Mutations in an antibody Fv modelled against an antibiotic biosynthesis monooxygenase

The target was an antibiotic biosynthesis monooxygenase from the Terrabacteria group: MSEITVVATIHPKPGHADALIREMQANAANVHNEPGCLHYTYHRGIDDPDAIVVIERWASEAALQDHAAAPHMAAFSARAQEHRDAPADVVRYEMVPIDGDPAKSHF

The starting Fv comprised these heavy chain (HC) and light chain (LC) variable domains: VH: EVQLQQFGAELVKPGASVKISCKASGYFVDYLNIDWVKQSHGKSLEWIGDINGYNGKAVYNQKFKGKATLTVDKSSSTAYMELRSLTSEDTAIYYCARRFHGAFLHWGQGTSVTVSS VL: DIVMTQSPSSLSVSAGEKVTMSCKSSQSLFDSKDNKNYLAWYQQKPGQPPKLLISGASTLESGVPDRFTGSGSGTDFTLTISSVQAEDLAVYYCQNSLDDESTFGAGTKLELK

The predicted pose of the binder on its target:
Amino acid sequence: MSEITVVATIHPKPGHADALIREMQANAANVHNEPGCLHYTYHRGIDDPDAIVVIERWASEAALQDHAAAPHMAAFSARAQEHRDAPADVVRYEMVPIDGDPAKSHF
Amino acid sequence: EVQLQQFGAELVKPGASVKISCKASGYFVDYLNIDWVKQSHGKSLEWIGDINGYNGKAVYNQKFKGKATLTVDKSSSTAYMELRSLTSEDTAIYYCARRFHGAFLHWGQGTSVTVSS
Amino acid sequence: DIVMTQSPSSLSVSAGEKVTMSCKSSQSLFDSKDNKNYLAWYQQKPGQPPKLLISGASTLESGVPDRFTGSGSGTDFTLTISSVQAEDLAVYYCQNSLDDESTFGAGTKLELK
């Protein structure tokens, strides 16, 4: 069973970043309640407020598949569609182990 | 909102091959597994295998290894199943489906394959 | 492989009656990591794909009438319809949803008298 790290790049329409972030925030509790969700945070660019990424950890491939299929994600997508230019770019990673301080080598 | 679209019926001869399709639409379809399920003559259901829509890696039920080949075309969000060396035992309705918590939440309408001499 | 055994193979009932059908697995479907029984129930009407009714042995799927109840644990599971309606006439399948190789029961056909 391998944990999966995901970095999702979000593409708001010009002028819609704030509205899109509000929809994302409204859905956050639903995602955090998913049994396989280990981490799920939103990040906005310091130098580009339209640069938005989601950083995620999932307990397994099955957990990520369940997230993608979840009814609350479908509902979120319907509400968010008017605020984005394109689907998210999703890239999956395996966390590389570090022999060091646990508090600094895992998130 | 996820939809799985399958078409039609196939009438084929023994020994031939057939390739059937499942087009997915909706949110996150490019990253999801697509499962295939066989139902013989209105009887019970058998899981054939699944394929990951992003990387094209397939997992098969041992019973169907050598019979079924799963592929995907990511650009069209379409999954395919090819059945080879057809016999009358392959006559069935073939569904594509998607899992949610291990269960099959979304189903295509099925493609009927009839193998007759 | 986990063998799924359904009984009875068919039921004939009057509208408004309560019906109960059984599904037994050859191995426990309980997963101790999340304390869930991975058993699903499906309804299939003629000419249609199966429709998921219940997941996790007892969780009713969205849009499914509350007259449907799933119960049981481990290896013994039950689907109950508290007051059968005409639209409930179908074949009902149970499924091992614990492992990837998912196995289904042979089905219980529900007919109206």

Numbering is sequential along each chain, and residues without an HC or LC label belong to the target. All structures and effects on binding described here were predicted by a model, and none was measured in a laboratory.

The starting site spanned a mostly helical surface from E61 to S77, along with loop residue R84 and strand residue V90. HC CDR-H1 covered much of it, CDR-H2 reached E61, and CDR-H3 lay against D66 and A69 to P71. The starting design was the first reference, and each variant was built on and compared with the best design so far.

HC F100Y/H101R changed CDR-H3, where the phenylalanine lay against D66, A69, A70 and P71 and the histidine touched D66. The modelled interaction got stronger, and this variant became the reference. HC Y100 covered the same patch, HC R101 kept only the backbone hydrogen bond to D66, and HC Y54 gained contact with R92. The patch evidently accepted either ring, but neither mutation could be credited alone.

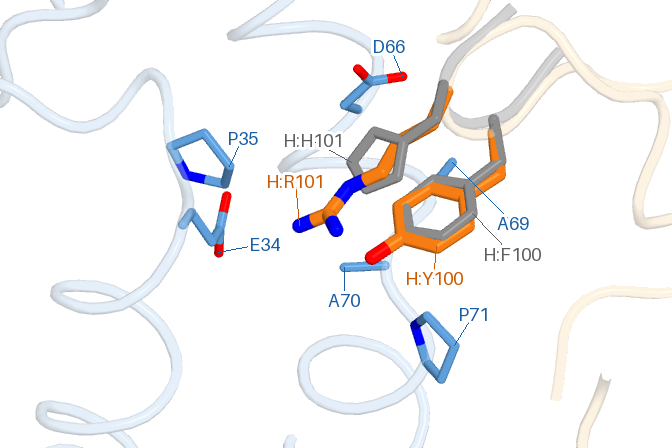
HC F100Y/H101R near D66, A69, A70 and P71, with old side chains in gray, new ones in orange and target residues in blue. The close-ups each come from a single predicted structure, whose polar contacts are dashed; the discussion ignores those that don't recur across predictions.

HC Y54W/Y100P replaced the CDR-H2 tyrosine touching R92 and the CDR-H3 tyrosine covering D66 and A69 to P71. The pair was computed to be strongly unfavorable. The variant could not be placed reliably, so its contacts were unknown. Proline may have cost both the aromatic packing and the loop's shape, and tryptophan may have been too bulky.

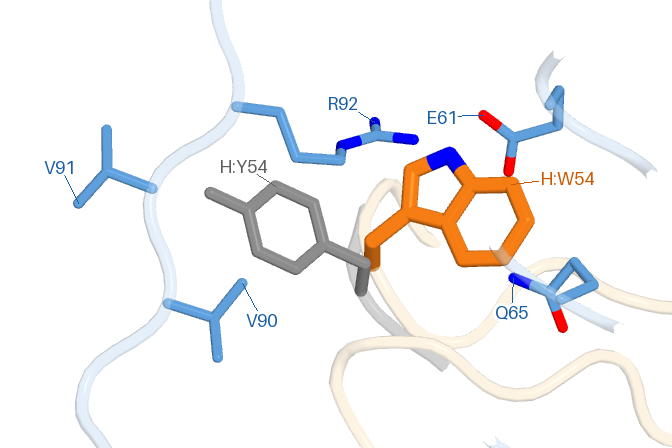
HC Y54W near E61, Q65, V90 and R92, with the variant laid onto the earlier pose.

HC Y27Q/Y54R removed a CDR-H1 ring that touched S77 and hydrogen-bonded to R84, together with the ring against R92. This variant was inferior by the score, and its position on the target was uncertain. Lost aromatic surface and a positive charge introduced near R92 were plausible causes.

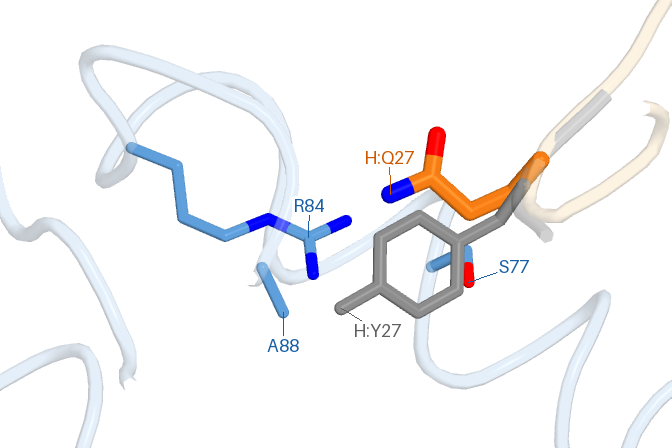
HC Y27Q beside S77, R84 and A88.

In HC Y31L/L105F, the old tyrosine rested on V90 and bonded to Q65 through its backbone, while the old leucine grazed P71. The modelled interaction got weaker. HC L31 retained both contacts, and HC F105 made no consistent one. These small differences did not clearly explain the result.

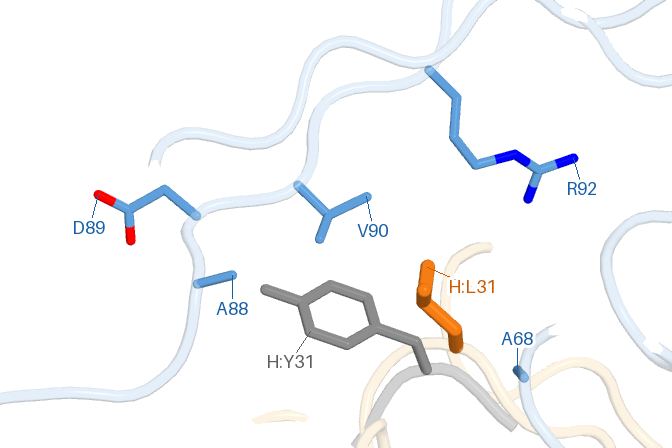
HC Y31L near A68, A88, D89 and V90.

HC Y54F removed just the hydroxyl from the ring touching R92. The mutation was computed to be favorable and was carried forward. HC F54 contacted L64 and V90 as well as R92, suggesting that a ring without a polar tip settled more easily against these hydrophobic side chains.

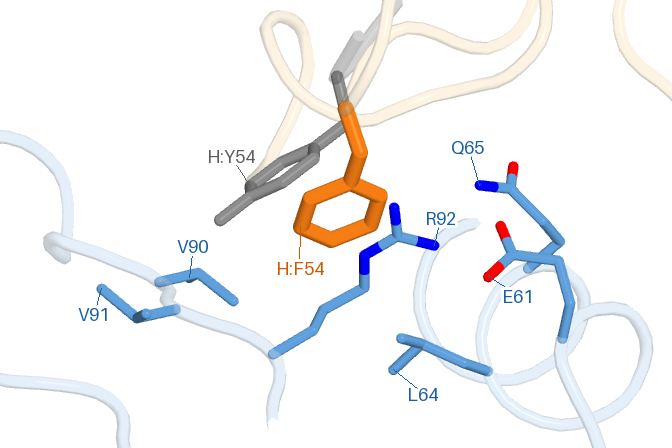
HC Y54F among E61, L64, V90 and R92.

HC Y27H/Y31F altered two CDR-H1 tyrosines. The first touched M73, S77 and R84, and the second lay on V90 and hydrogen-bonded to its backbone. By the score, the variant was inferior. HC H27 bonded to S77 and touched A78 but left M73 and R84, HC F31 lost the bond to V90, and HC F28 left A68. Any of these losses could have contributed.

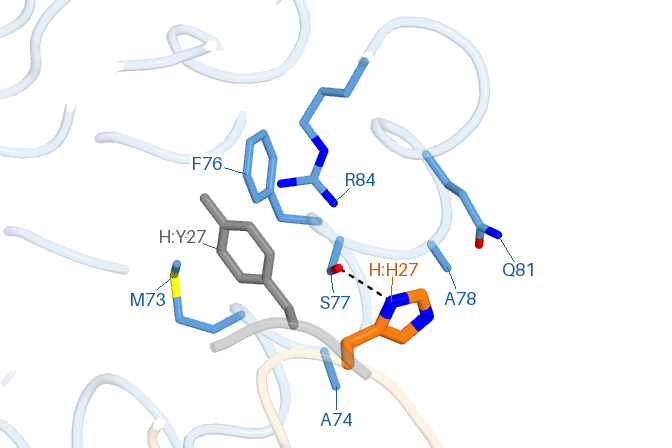
HC Y27H near M73, S77, A78 and R84.

HC V29Y enlarged a CDR-H1 residue that had no consistent target contact. The modelled interaction got stronger, giving a new reference. In a shifted pose, HC Y29 hydrogen-bonded to H67 and packed among H67, A68, M73, A88 and V90. The backbones of HC G26 and HC Y27 gained bonds to S77 and R84, respectively, while that of HC Y31 lost its bond to Q65. The tyrosine probably anchored the loop by filling space between helix and strand while finding a polar partner.

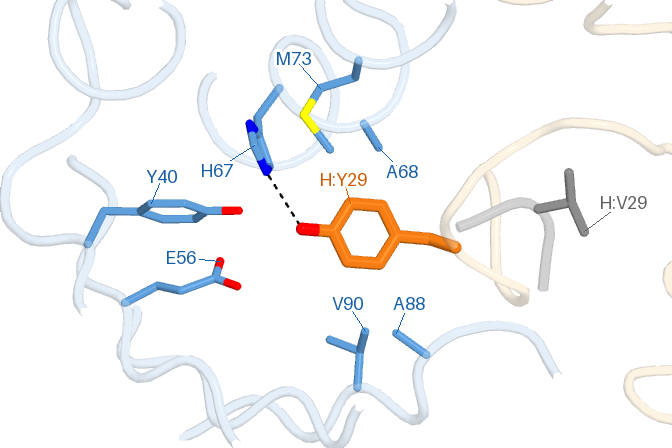
HC V29Y among Y40, E56, H67, A68 and V90, with the old binder laid onto the new pose.

LC L39F/S97T changed residues in CDR-L1 and CDR-L3, neither in steady contact with the target. The variant was superior by the score, and both mutations were kept. The new residues also stayed off the target, so direct contacts did not explain the gain.

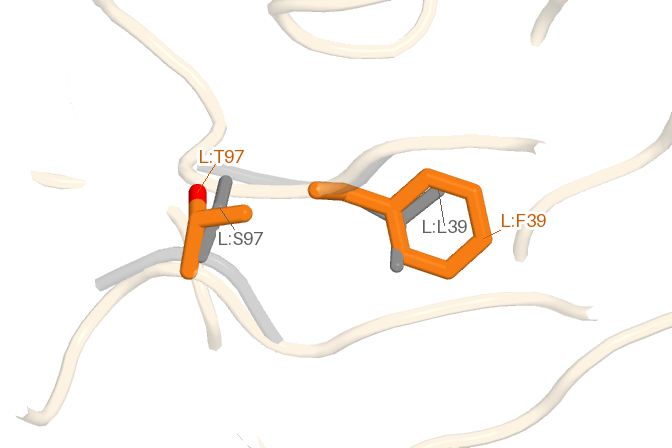
LC L39F/S97T, with no target residue close enough to draw.

HC F28W was combined with LC D31E. The phenylalanine now sat among I10, M73, F76, R84 and A88, with backbone bonds to S77 and A88, whereas the aspartate lay outside the interface. The modelled interaction was essentially unchanged, and the reference stood. HC W28 reached L20 and A80 and bonded to R84, but gave up I10 and both earlier backbone bonds. LC E31 remained unengaged. Elsewhere, bonds to Q65 appeared and HC Y29 lost A8 and Y40, so gains and losses may have cancelled.

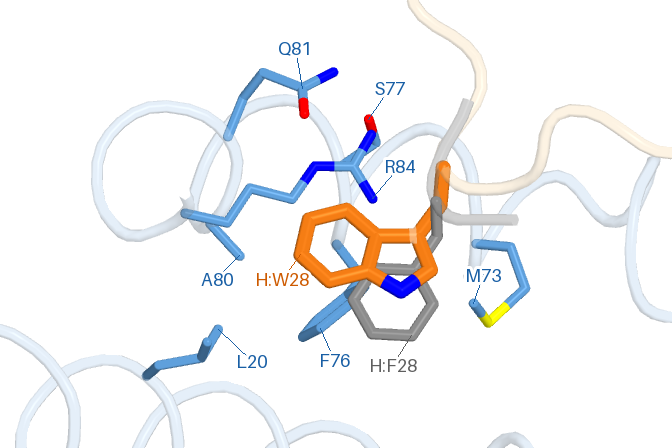
HC F28W among L20, M73, F76, A80 and R84.

HC L32A/K57E replaced CDR-H1 and CDR-H2 residues that lacked stable target contacts in the reference. The change was computed to be unfavorable. HC A32 only brushed Q65 and A68, and HC E57 found no partner. HC F28 and HC D30 lost their backbone pairing with A88, which suggested an indirect disturbance of CDR-H1.

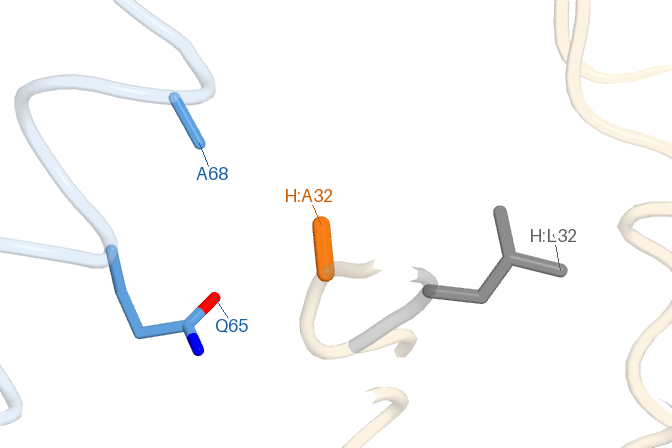
HC L32A near Q65 and A68.

LC Y38P/S102T altered CDR-L1 and CDR-L3 at positions that did not engage the target. The variant was about equal by the score and was not adopted. Neither new residue made a lasting contact, consistent with an interface formed by the heavy chain.

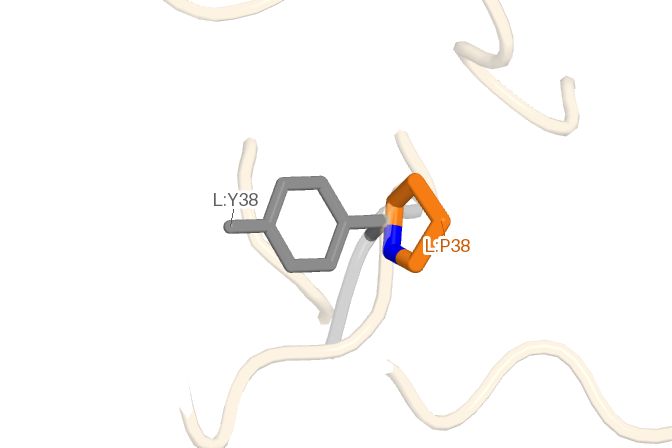
LC Y38P, with no target residue within drawing range.

HC Y29H exchanged a tyrosine that by then touched A8, H67, A68, A88 and V90 and hydrogen-bonded to Y40, E56 and H67. The modelled interaction got much weaker. HC H29 held none of these contacts, the pose moved, and the HC G26 and HC Y27 backbone bonds disappeared. Although aromatic and polar, histidine was probably too short to reach the same partners.

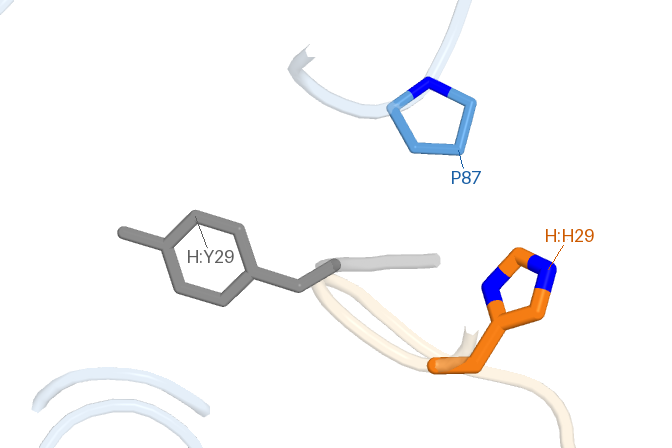
HC Y29H near P87, with the old binder laid onto the new pose.

HC N52R/F54W replaced an asparagine hydrogen-bonded to E61 and the ring against L64, V90 and R92. This variant was far inferior by the score. Despite its complementary charge, HC R52 scarcely reached E61. HC W54 kept only R92, and HC Y31 lost its contacts with L64 and V90. The larger side chains may have fitted this edge of the site poorly.

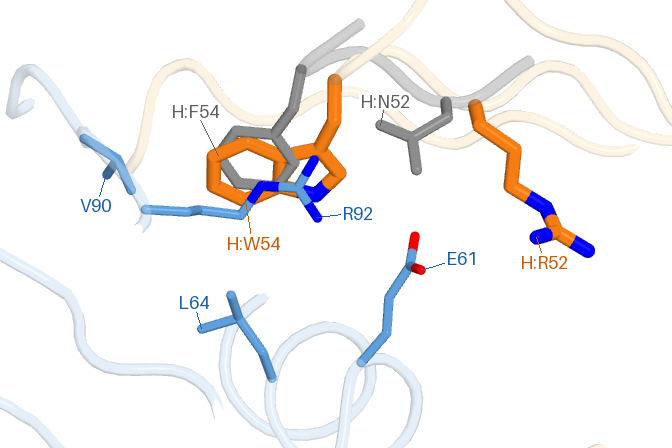
HC N52R/F54W near E61, L64, V90 and R92.

HC F28W/I34M again replaced the phenylalanine among I10, M73, F76, R84 and A88, this time with a CDR-H1 isoleucine that made no regular contact. The pair was computed to be favorable and entered the reference. HC W28 added L20, M24, A80 and a backbone bond to R84 while retaining I10 and the bonds to S77 and A88. Fuller occupation of this hydrophobic pocket was a likely reason. HC M34 stayed off the target and may have helped seat the loop, but neither mutation was tested alone.

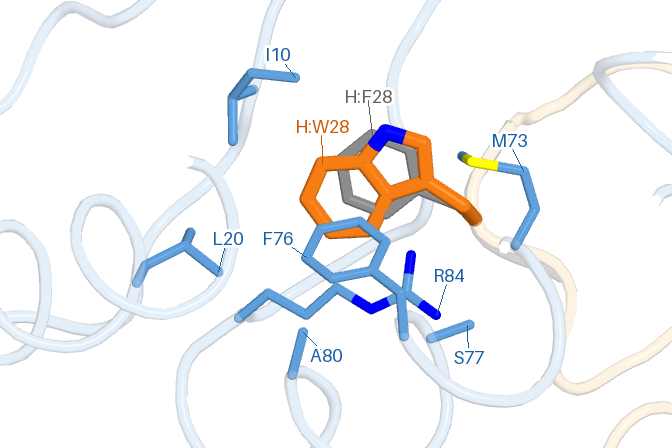
HC F28W among I10, L20, M73, F76, A80 and R84.

HC Y29W/F54L changed the tyrosine that bonded to E56 and H67 and touched A8, A68 and V90, plus the ring on V90 and R92. The modelled interaction became far weaker. HC W29 touched only A68 and V90, HC L54 kept only R92, and the pose shifted. Tryptophan presumably could not reproduce the bonds of the tyrosine hydroxyl, although the leucine may have shared the cost.

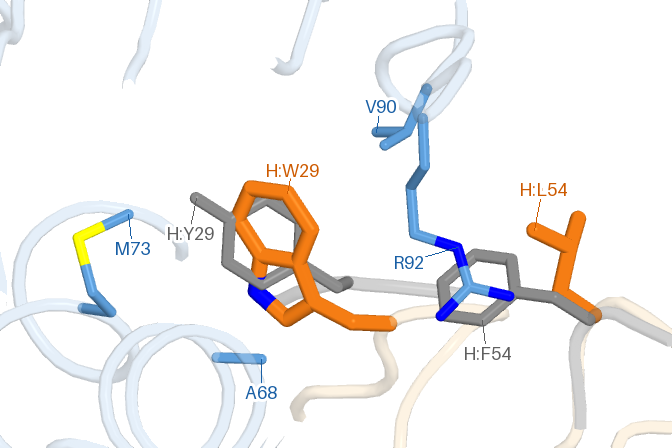
HC Y29W/F54L near A68, M73, V90 and R92, with the old binder laid onto the new pose.

HC F54L/Y100A removed the ring on V90 and R92 and the ring over D66 and A69 to P71. The result was computed to be highly unfavorable. HC L54 kept both neighbors, but HC A100 only skimmed D66 and A69. HC L105 also left P71, and HC R99 lost a backbone bond to Q65. Uncovering the CDR-H3 patch seemed the likelier cause, though it was not isolated.

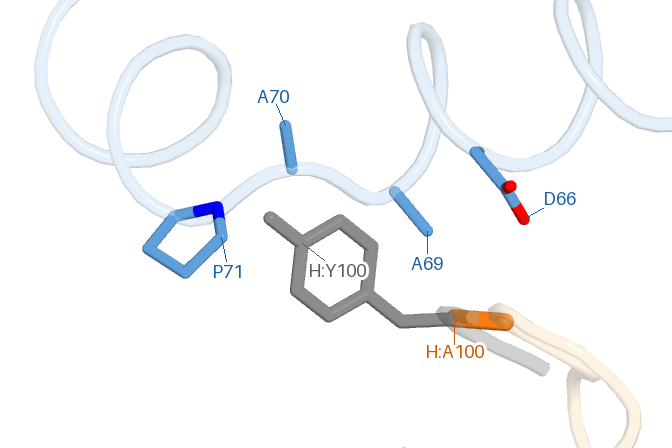
HC Y100A beside D66, A69, A70 and P71.

HC Y29A/N55R replaced the tyrosine bonded to E56 and H67 and a CDR-H2 asparagine in marginal contact with R92. By the score, the variant was far inferior. HC A29 made no stable contact, HC R55 put a positive charge close to R92, and the pose shifted with loss of backbone bonds to S77 and R84. The missing anchor and charge repulsion may both have contributed.

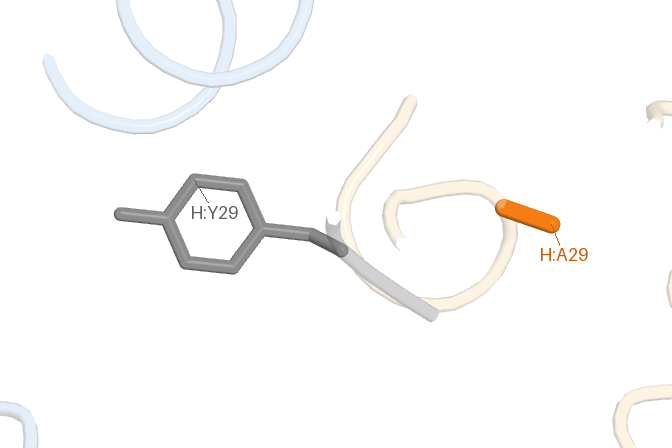
HC Y29A, with the old binder laid onto the new pose and no target residue close enough to draw.

The best design was the variant that introduced HC F28W/I34M. In all it carried HC F28W/V29Y/I34M/Y54F/F100Y/H101R and LC L39F/S97T, had a confidently predicted interface, and was far superior to the start by the score. Its sequence was: VH: EVQLQQFGAELVKPGASVKISCKASGYWYDYLNMDWVKQSHGKSLEWIGDINGFNGKAVYNQKFKGKATLTVDKSSSTAYMELRSLTSEDTAIYYCARRYRGAFLHWGQGTSVTVSS VL: DIVMTQSPSSLSVSAGEKVTMSCKSSQSLFDSKDNKNYFAWYQQKPGQPPKLLISGASTLESGVPDRFTGSGSGTDFTLTISSVQAEDLAVYYCQNTLDDESTFGAGTKLELK

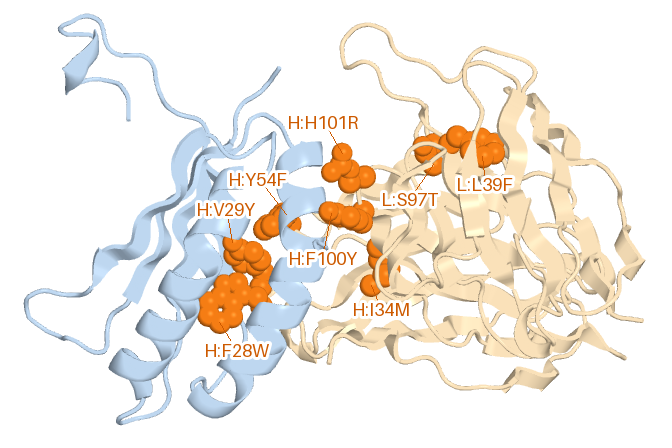
The whole final complex, with the target in pale blue, the binder in pale orange and side chains that differ from the start as orange spheres.

The predictions favored a heavy-chain interface built around aromatic side chains. The clearest preference was for HC Y29, whose ring lay against A8, A68 and V90 while its hydroxyl could reach E56 and H67. HC position 28 suited a large hydrophobic ring in the pocket lined by I10, L20, M24, M73 and F76, although tryptophan improved on phenylalanine in only one of two pairings. Phenylalanine was preferred at HC position 54, against V90 and R92, and an aromatic ring at HC position 100, over D66 and A69 to P71. CDR-H1 backbone bonds to S77, R84 and A88, and polar contacts with E61, Q65 and D66, completed the interface.

The predictions argued against shortening HC Y29 or exchanging it for tryptophan. On the less certain evidence of paired mutations, they also disfavored removing the ring at HC position 100, placing tryptophan or leucine at HC position 54, replacing HC Y27 or HC Y31, and adding arginine to CDR-H2, which faced the positively charged R92.